Biochemist: This site on a HIT family protein is mostly loop, with exposed hydrophobic side chains lying among charged ones. How does a helix cover the greasy parts while accommodating the charges?

The target sequence is: MWRSSRLSRSSHISTQTTKHMDDCIFCKIIKKELPADIVHEDEHTISFLSINPDNDGHTLVVPKEHHVDLITTPVSVLTQLMETCQKVAKGVMKGMEVEGYNLIQNNGAVAGQVIFHIHFHIIPRLSDDGFKHWKGIPYRDAAHSKEVAEKIQRSI

The starting design, a 70-residue minibinder, is: QTEEEEERLSREEVKREIERTKITIMYNLLELREVAAEGDSGENRERMREIIRRIRELLRRLRRLRRRLQ

Predicted starting complex, target first:
Amino acid sequence: MWRSSRLSRSSHISTQTTKHMDDCIFCKIIKKELPADIVHEDEHTISFLSINPDNDGHTLVVPKEHHVDLITTPVSVLTQLMETCQKVAKGVMKGMEVEGYNLIQNNGAVAGQVIFHIHFHIIPRLSDDGFKHWKGIPYRDAAHSKEVAEKIQRSI
Amino acid sequence: QTEEEEERLSREEVKREIERTKITIMYNLLELREVAAEGDSGENRERMREIIRRIRELLRRLRRLRRRLQ
Repeated sequence: MWRSSRLSRSSHISTQTTKHMDDCIFCKIIKKELPADIVHEDEHTISFLSINPDNDGHTLVVPKEHHVDLITTPVSVLTQLMETCQKVAKGVMKGMEVEGYNLIQNNGAVAGQVIFHIHFHIIPRLSDDGFKHWKGIPYRDAAHSKEVAEKIQRSI
Repeated sequence: QTEEEEERLSREEVKREIERTKITIMYNLLELREVAAEGDSGENRERMREIIRRIRELLRRLRRLRRRLQ
């Protein structure tokens, strides 16, 4: 029984590869090949505690389909993710008795994305928890900001 | 082959791979603790040996990646 299960899992992993699924920690958690502290699961999403939390109750909301980042994820999957984020955020606020949270989704290694399977962080926030917002960097003048806006507009 | 892929990584990619490897180790340690809590059987000892082998390989990878940043 045990050996048969392992062969089946290995075979399924091989036949389902993209390269991402073989190396993806979140795919392994979804397949129950690695453990996690699951807080919510439905047909399309799974939510579990971060293994390296920024605050108690730091939760990840993850689609069961493997997609890398915001830009490359189908809108239907993003809709499912946002529905789950709402449910999970309500549970985090009430269960951890906090008045706020950050919803963060990182795209690319330069922005802190370590696991290339799209996920939303829900991070409970407390007064004096040591978080510092990014410093603002002003534009030189109105012409600079207008030029930047136009660059973005024509690339959409 | 995996080692050749590691050598082609940029400095920023090496930093990401270090963090990914650390996270992978943390999940394998969690699995090891859960298997150990299930009791001492021949099958559980074999499972624990397999997890330990994976952790050792990941630690070797982590050391290689860290040397790339020195």

Structural biologist: Its first helix lies across the site, from the target's Val114 and Phe116, past Ile25 and Ile51, to Pro35. Every structure and outcome here is computed, and none is measured in a lab. Each candidate is compared with the incumbent, the best design so far.

Biochemist: Binder Arg16 hydrogen-bonds to the target's Val114 backbone and rests against Phe116. What does p.Arg16Gln do?

Structural biologist: Predicted affinity is about unchanged, so the starting design stays. Gln16 lacks the hydrogen bond but touches Ala109 and Phe116, suggesting that the bond is dispensable or that the new contact compensates.

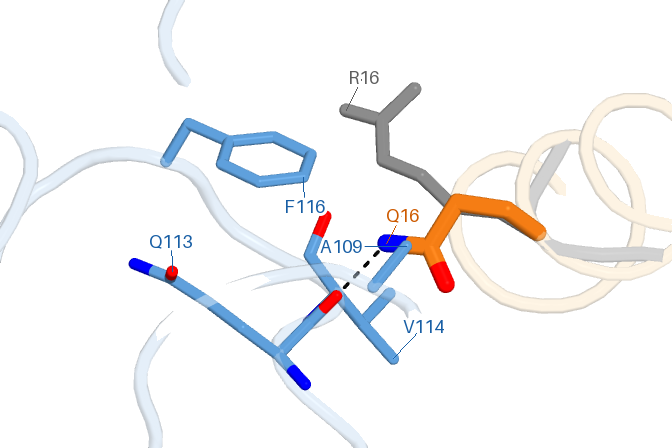
The p.Arg16Gln site beside target Ala109, Val114 and Phe116, with the old side chain gray, the new one orange and target residues blue. Throughout, dashed lines are the polar contacts of just the one model drawn; only those that persist from model to model count as bonds in the text.

Biochemist: Binder Thr24 only grazes the target's Ile25. What about p.Thr24Val?

Structural biologist: That brings a predicted loss. Valine also just brushes Ile25, so the contacts don't explain it. Trading a hydroxyl for a methyl may simply add no useful reach.

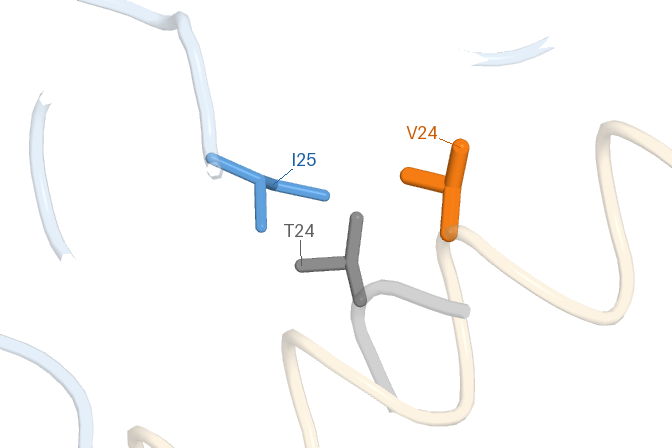
The p.Thr24Val replacement beside target Ile25.

Biochemist: Binder Arg20 donates a hydrogen bond to the backbone of target Asp23. How does p.Arg20Asp fare?

Structural biologist: Predicted affinity decreases sharply, and the binder has no reliable placement. Aspartate cannot donate that bond, which this particular design may depend on.

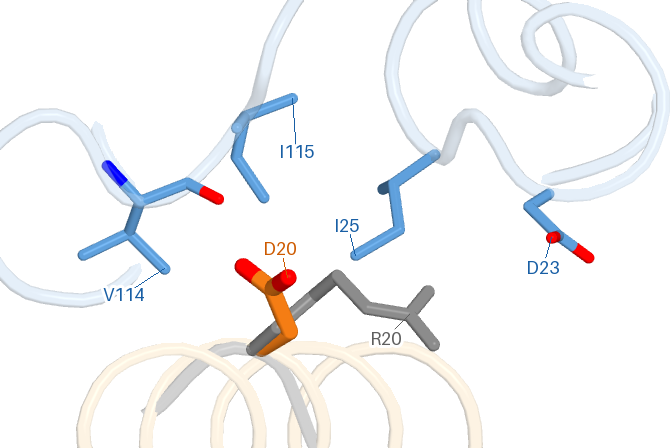
The p.Arg20Asp variant laid onto the earlier pose, near target Asp23 and Ile25.

Biochemist: And p.Glu19Arg, where the binder's glutamate lies against target Val114?

Structural biologist: The result is a predicted loss, with the binding arrangement left uncertain. Glutamate's size or charge may suit this spot better, but there are no trustworthy new contacts to examine.

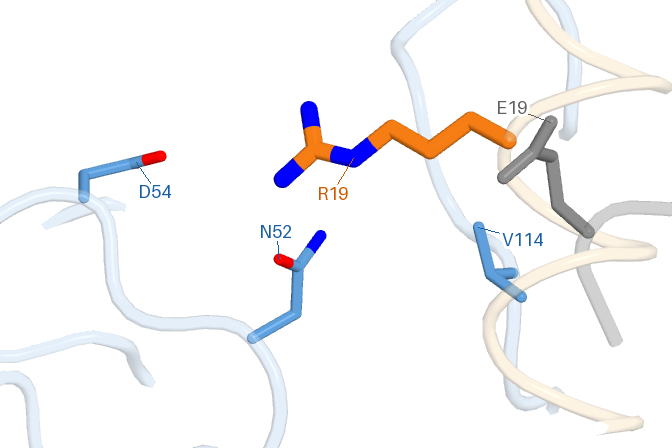
The p.Glu19Arg replacement with target Asn52, Asp54 and Val114.

Biochemist: Then p.Glu19His puts a ring at that same Val114 contact. What happens?

Structural biologist: There is a large predicted loss, again without a dependable pose. Both replacements remove the acid and change the shape, so either property could matter. Glu19 stays.

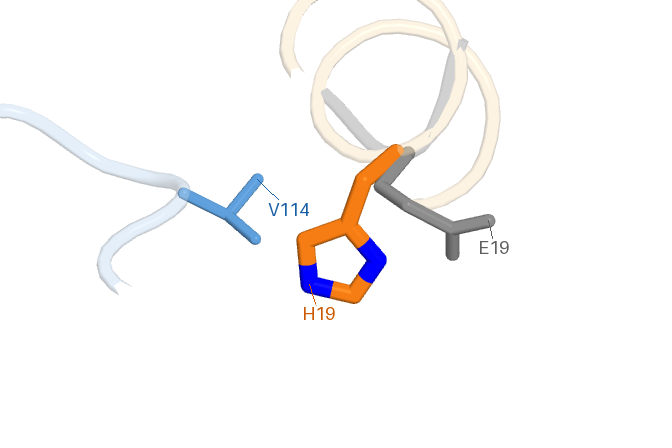
The p.Glu19His variant laid onto the earlier pose, beside target Val114.

Biochemist: Back at binder Arg20 and its bond to the target's Asp23 backbone, what does p.Arg20Glu give?

Structural biologist: Predicted affinity decreases steeply, and no convincing complex emerges. As with aspartate, I infer that the starting design has too little grip elsewhere to spare the arginine.

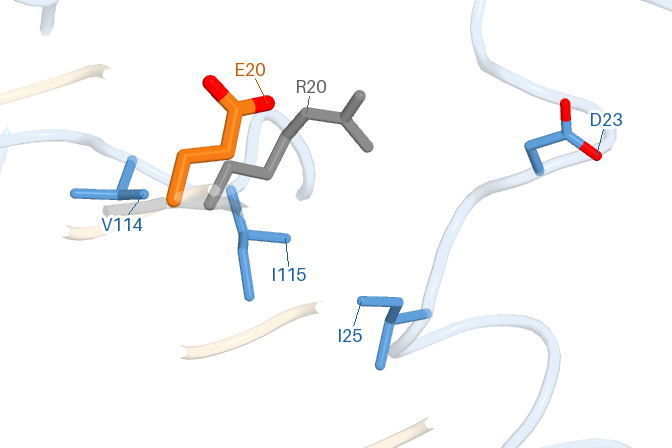
The p.Arg20Glu replacement near target Asp23, Ile25 and Val114.

Biochemist: How about p.Thr24Trp, at the binder threonine that hardly reaches target Ile25?

Structural biologist: Predicted affinity increases, and this candidate becomes the incumbent. Trp24 lies against the target's Asp23, Ile25, Lys28 and Leu34. The broad indole probably covers surface beyond the reach of threonine or valine, and even charged residues offer it carbon atoms to lean on.

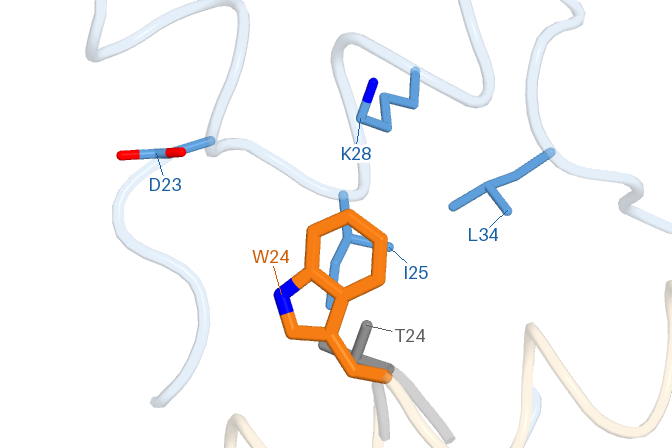
The p.Thr24Trp replacement with target Asp23, Ile25, Lys28 and Leu34.

Biochemist: With Trp24 in place, binder Arg16 touches target Ala109, Val114 and Phe116 and keeps its backbone hydrogen bond. What comes of p.Arg16Tyr?

Structural biologist: A predicted loss follows. Tyrosine touches the same residues, but the bond disappears and the binder shifts. Glutamine lost that bond without penalty, so the rigid ring may be part of the problem.

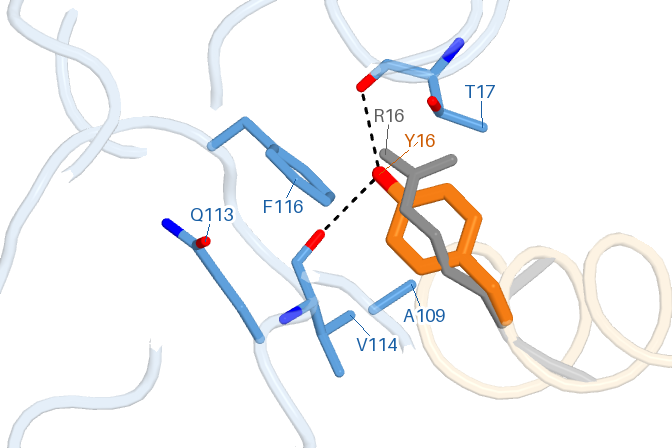
The p.Arg16Tyr replacement near target Ala109, Val114 and Phe116, with the old binder laid onto the new pose.

Biochemist: Binder Glu34 sits against the target's Pro35. What is the effect of p.Glu34Leu?

Structural biologist: Predicted affinity decreases greatly, and the model cannot place the binder with confidence. Leucine might seem a natural partner for proline, and the old contact doesn't explain the result. Perhaps this edge position needs a polar tip facing water.

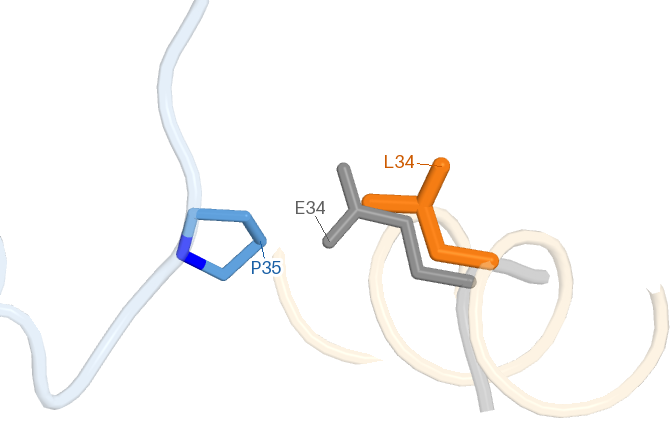
The p.Glu34Leu replacement beside target Pro35.

Biochemist: Binder Leu30 also touches target Pro35. What about p.Leu30Lys?

Structural biologist: This is a predicted gain, and Lys30 joins Trp24 in the incumbent. Lysine contacts Pro35, Ala36 and Ile51 and forms a salt bridge with target Asp37. Its methylenes likely do leucine's job while its amine pairs with the acid. That apparently outweighs binder Glu34 coming close to the like-charged Asp37, and binder Arg16 losing touch with Ala109.

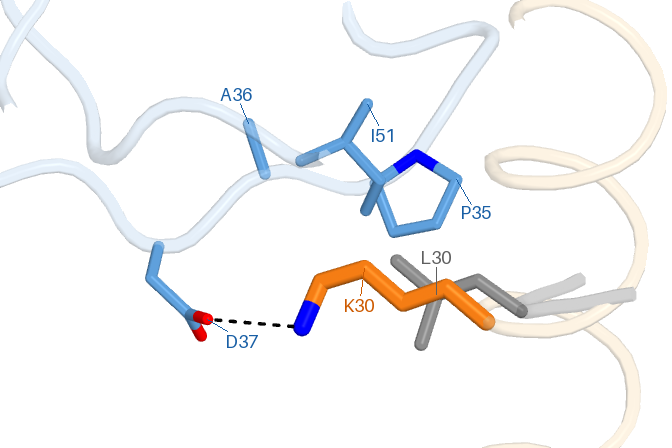
The p.Leu30Lys replacement with target Pro35, Ala36, Asp37 and Ile51.

Biochemist: Binder Tyr27 nestles among the target's Ile25, Ile29, Leu34 and Ile51. How does p.Tyr27Ile turn out?

Structural biologist: The predicted loss is large, with no settled pose. Isoleucine is hydrophobic too, but it is probably too short to span this patch as the aromatic ring does.

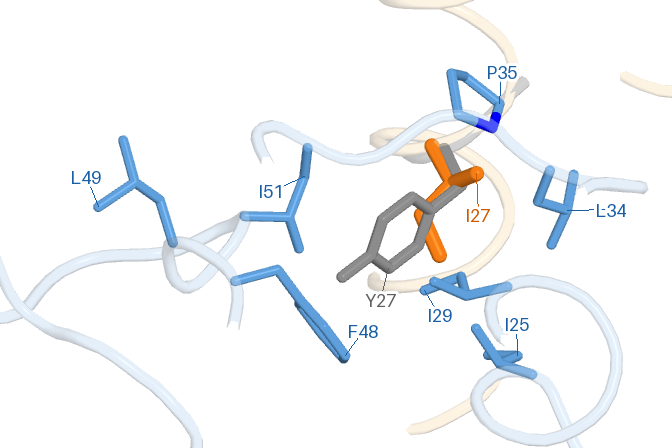
The p.Tyr27Ile variant laid onto the earlier pose, among target Ile25, Ile29, Leu34 and Ile51.

Biochemist: Binder Arg16 now contacts target Val114 and Phe116, still bonding to the Val114 backbone. What does p.Arg16Tyr do alongside Lys30?

Structural biologist: Again predicted affinity decreases. Tyr16 keeps both neighbours but not the hydrogen bond. A flexible polar chain seems to suit this loop better than a ring.

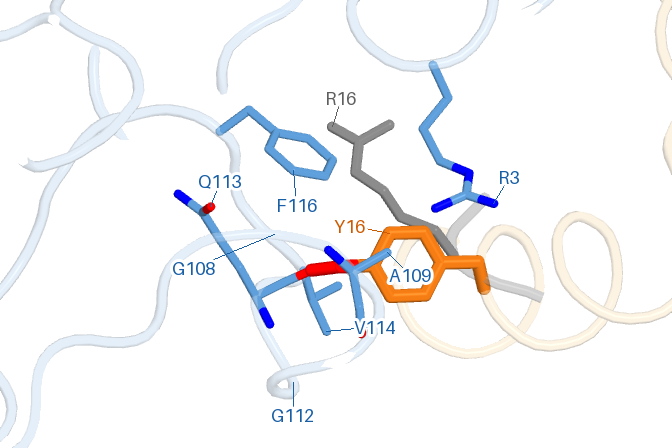
The p.Arg16Tyr replacement near target Gln113, Val114 and Phe116.

Biochemist: And p.Glu31Trp, where the binder's glutamate leans on target Pro35?

Structural biologist: Predicted affinity holds roughly level, so Glu31 remains. The pose moves, but tryptophan still contacts only Pro35. Extra bulk presumably earns little unless it finds more surface to cover.

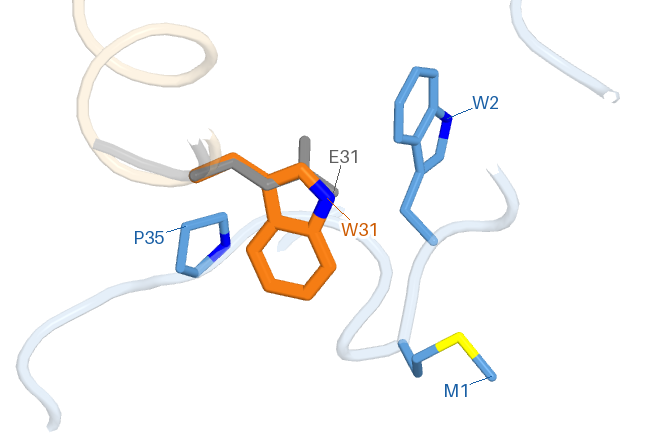
The p.Glu31Trp replacement beside target Pro35, with the old binder laid onto the new pose.

Biochemist: Binder Ile23 fits against the target's Ile25, Val114 and Ile115. What follows from p.Ile23Met?

Structural biologist: A heavy predicted loss, and the binder's position becomes unreliable. The longer, unbranched methionine may fit poorly in a space that suits a compact, branched side chain.

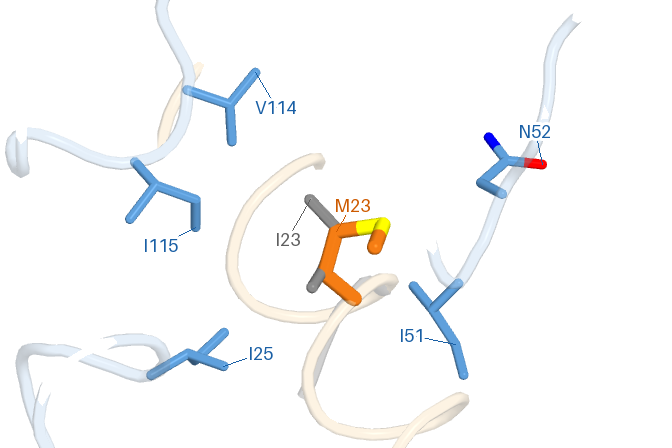
The p.Ile23Met variant laid onto the earlier pose, near target Ile25, Val114 and Ile115.

Biochemist: In this incumbent, binder Arg20 has both a backbone hydrogen bond and a salt bridge with target Asp23. What does p.Arg20Glu do here?

Structural biologist: Predicted affinity increases, and Glu20 is carried forward. It only skims Asp23, Ile25 and Val114, but the binder shifts, so that Arg16 regains target Ala109 and Trp24 reaches target Cys24. The benefit probably comes from that reseating. The same replacement causes a large predicted loss in the starting design, so Trp24, Lys30 or both may supply the grip that makes arginine dispensable.

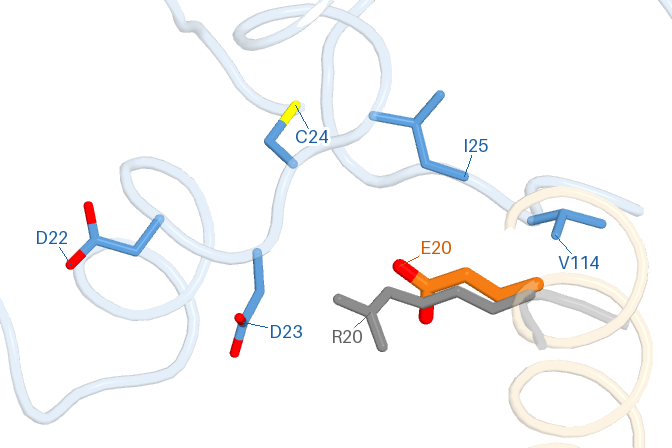
The p.Arg20Glu replacement near target Asp23, Cys24, Ile25 and Val114.

Biochemist: Binder Ile23 now rests on target Ile25 and Ile115. How about p.Ile23Leu?

Structural biologist: There is no clear predicted change, and isoleucine stays. In a shifted pose, leucine keeps Ile115 and exchanges Ile25 for Val114. That fits a preference for branched side chains, although the methionine candidate has a different background.

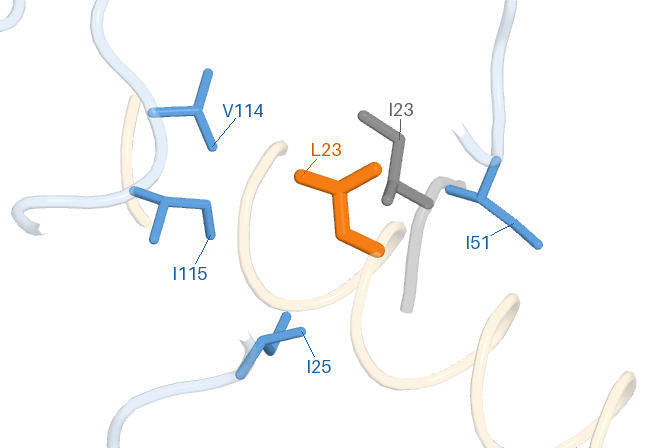
The p.Ile23Leu replacement with target Ile25, Val114 and Ile115.

Biochemist: Binder Arg16 is back against target Ala109, Val114 and Phe116, with its hydrogen bond intact. What does p.Arg16Gln give now?

Structural biologist: Predicted affinity stays about the same, and Arg16 is retained. The binder moves, and glutamine touches Ala109 and Phe116, this time also bonding to the Val114 backbone. A positive charge appears unnecessary here.

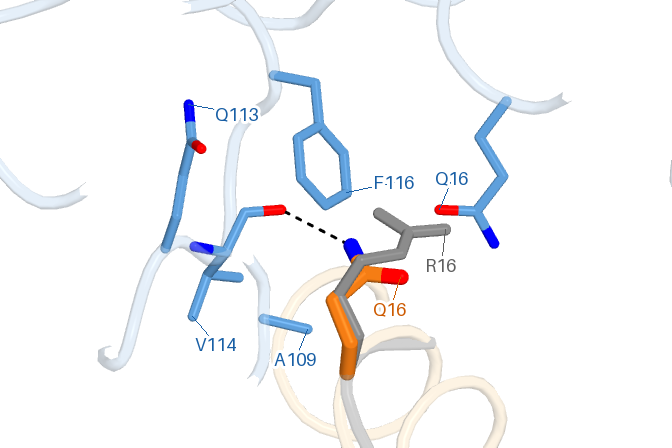
The p.Arg16Gln replacement near target Ala109, Val114 and Phe116, with the old binder laid onto the new pose.

Biochemist: Binder Ser10 makes no lasting contact with the target. What about p.Ser10Thr?

Structural biologist: The prediction shows neither gain nor loss, so serine stays. Although the pose shifts, threonine also makes no stable contact, and its extra methyl presumably has nothing to engage.

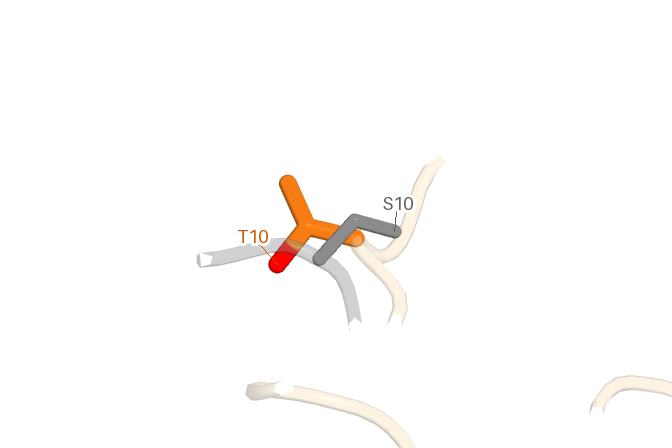
The p.Ser10Thr replacement, with no target residue close enough to be drawn.

Biochemist: Binder Glu12 has no persistent target partner either. How does p.Glu12Gly fare?

Structural biologist: Predicted affinity is essentially unchanged, and the incumbent stands. The pose shifts, and glycine likewise has no steady contact. Glycine tends to destabilize helices, but no such cost is evident here.

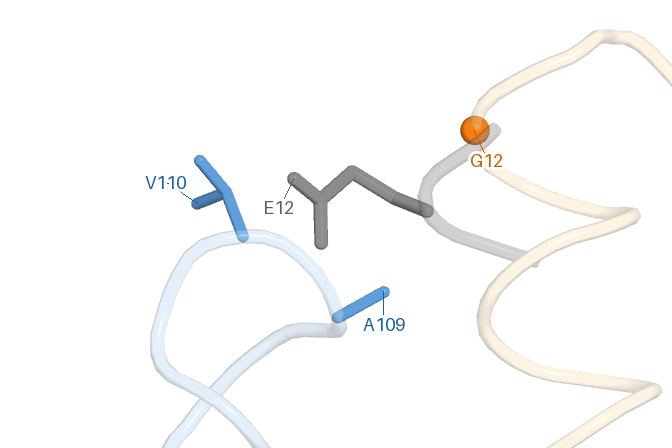
The p.Glu12Gly replacement with target Ala109 and Val110.

Biochemist: Which design comes out best overall?

Structural biologist: The one combining p.Thr24Trp, p.Leu30Lys and p.Arg20Glu. It shows a large predicted gain over the start, with a confidently modelled interface.

Its sequence is: QTEEEEERLSREEVKREIEETKIWIMYNLKELREVAAEGDSGENRERMREIIRRIRELLRRLRRLRRRLQ

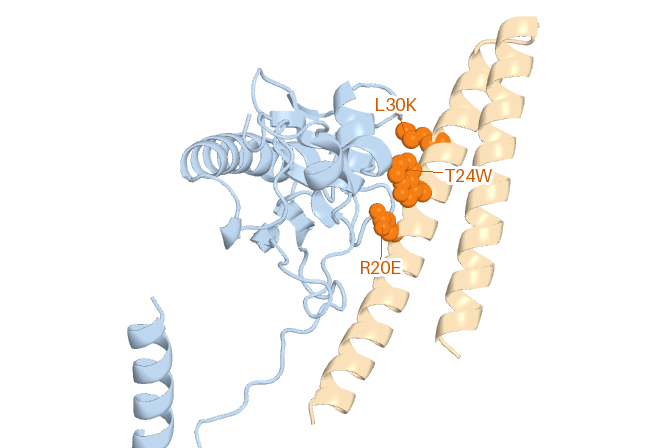
The whole final complex, with the target pale blue, the binder pale orange and the side chains that differ from the start as orange spheres.

Biochemist: So what does this target want from a binder?

Structural biologist: The predictions favor a hydrophobic centre with polar flanks. On the binder, that means a branched aliphatic residue at 23 against target Ile115, tryptophan at 24 over Ile25, Lys28 and Leu34, and tyrosine at 27 spanning Ile25, Ile29, Leu34 and Ile51. Binder Met26 also meets Ile51 and Asn52, though its importance is untested. On one flank, they favor lysine at 30 to pair with target Asp37, and on the other, arginine or glutamine at 16 along the Val114 loop.

They also favor keeping the binder's Glu19 and Glu34, while positions 10, 12 and 31 tolerate the replacements tried. They argue against tyrosine at 16, arginine or histidine at 19, methionine at 23, valine at 24, isoleucine at 27 and leucine at 34. Position 20 depends on context: arginine is favored in the starting design, and glutamate once Trp24 and Lys30 are in place.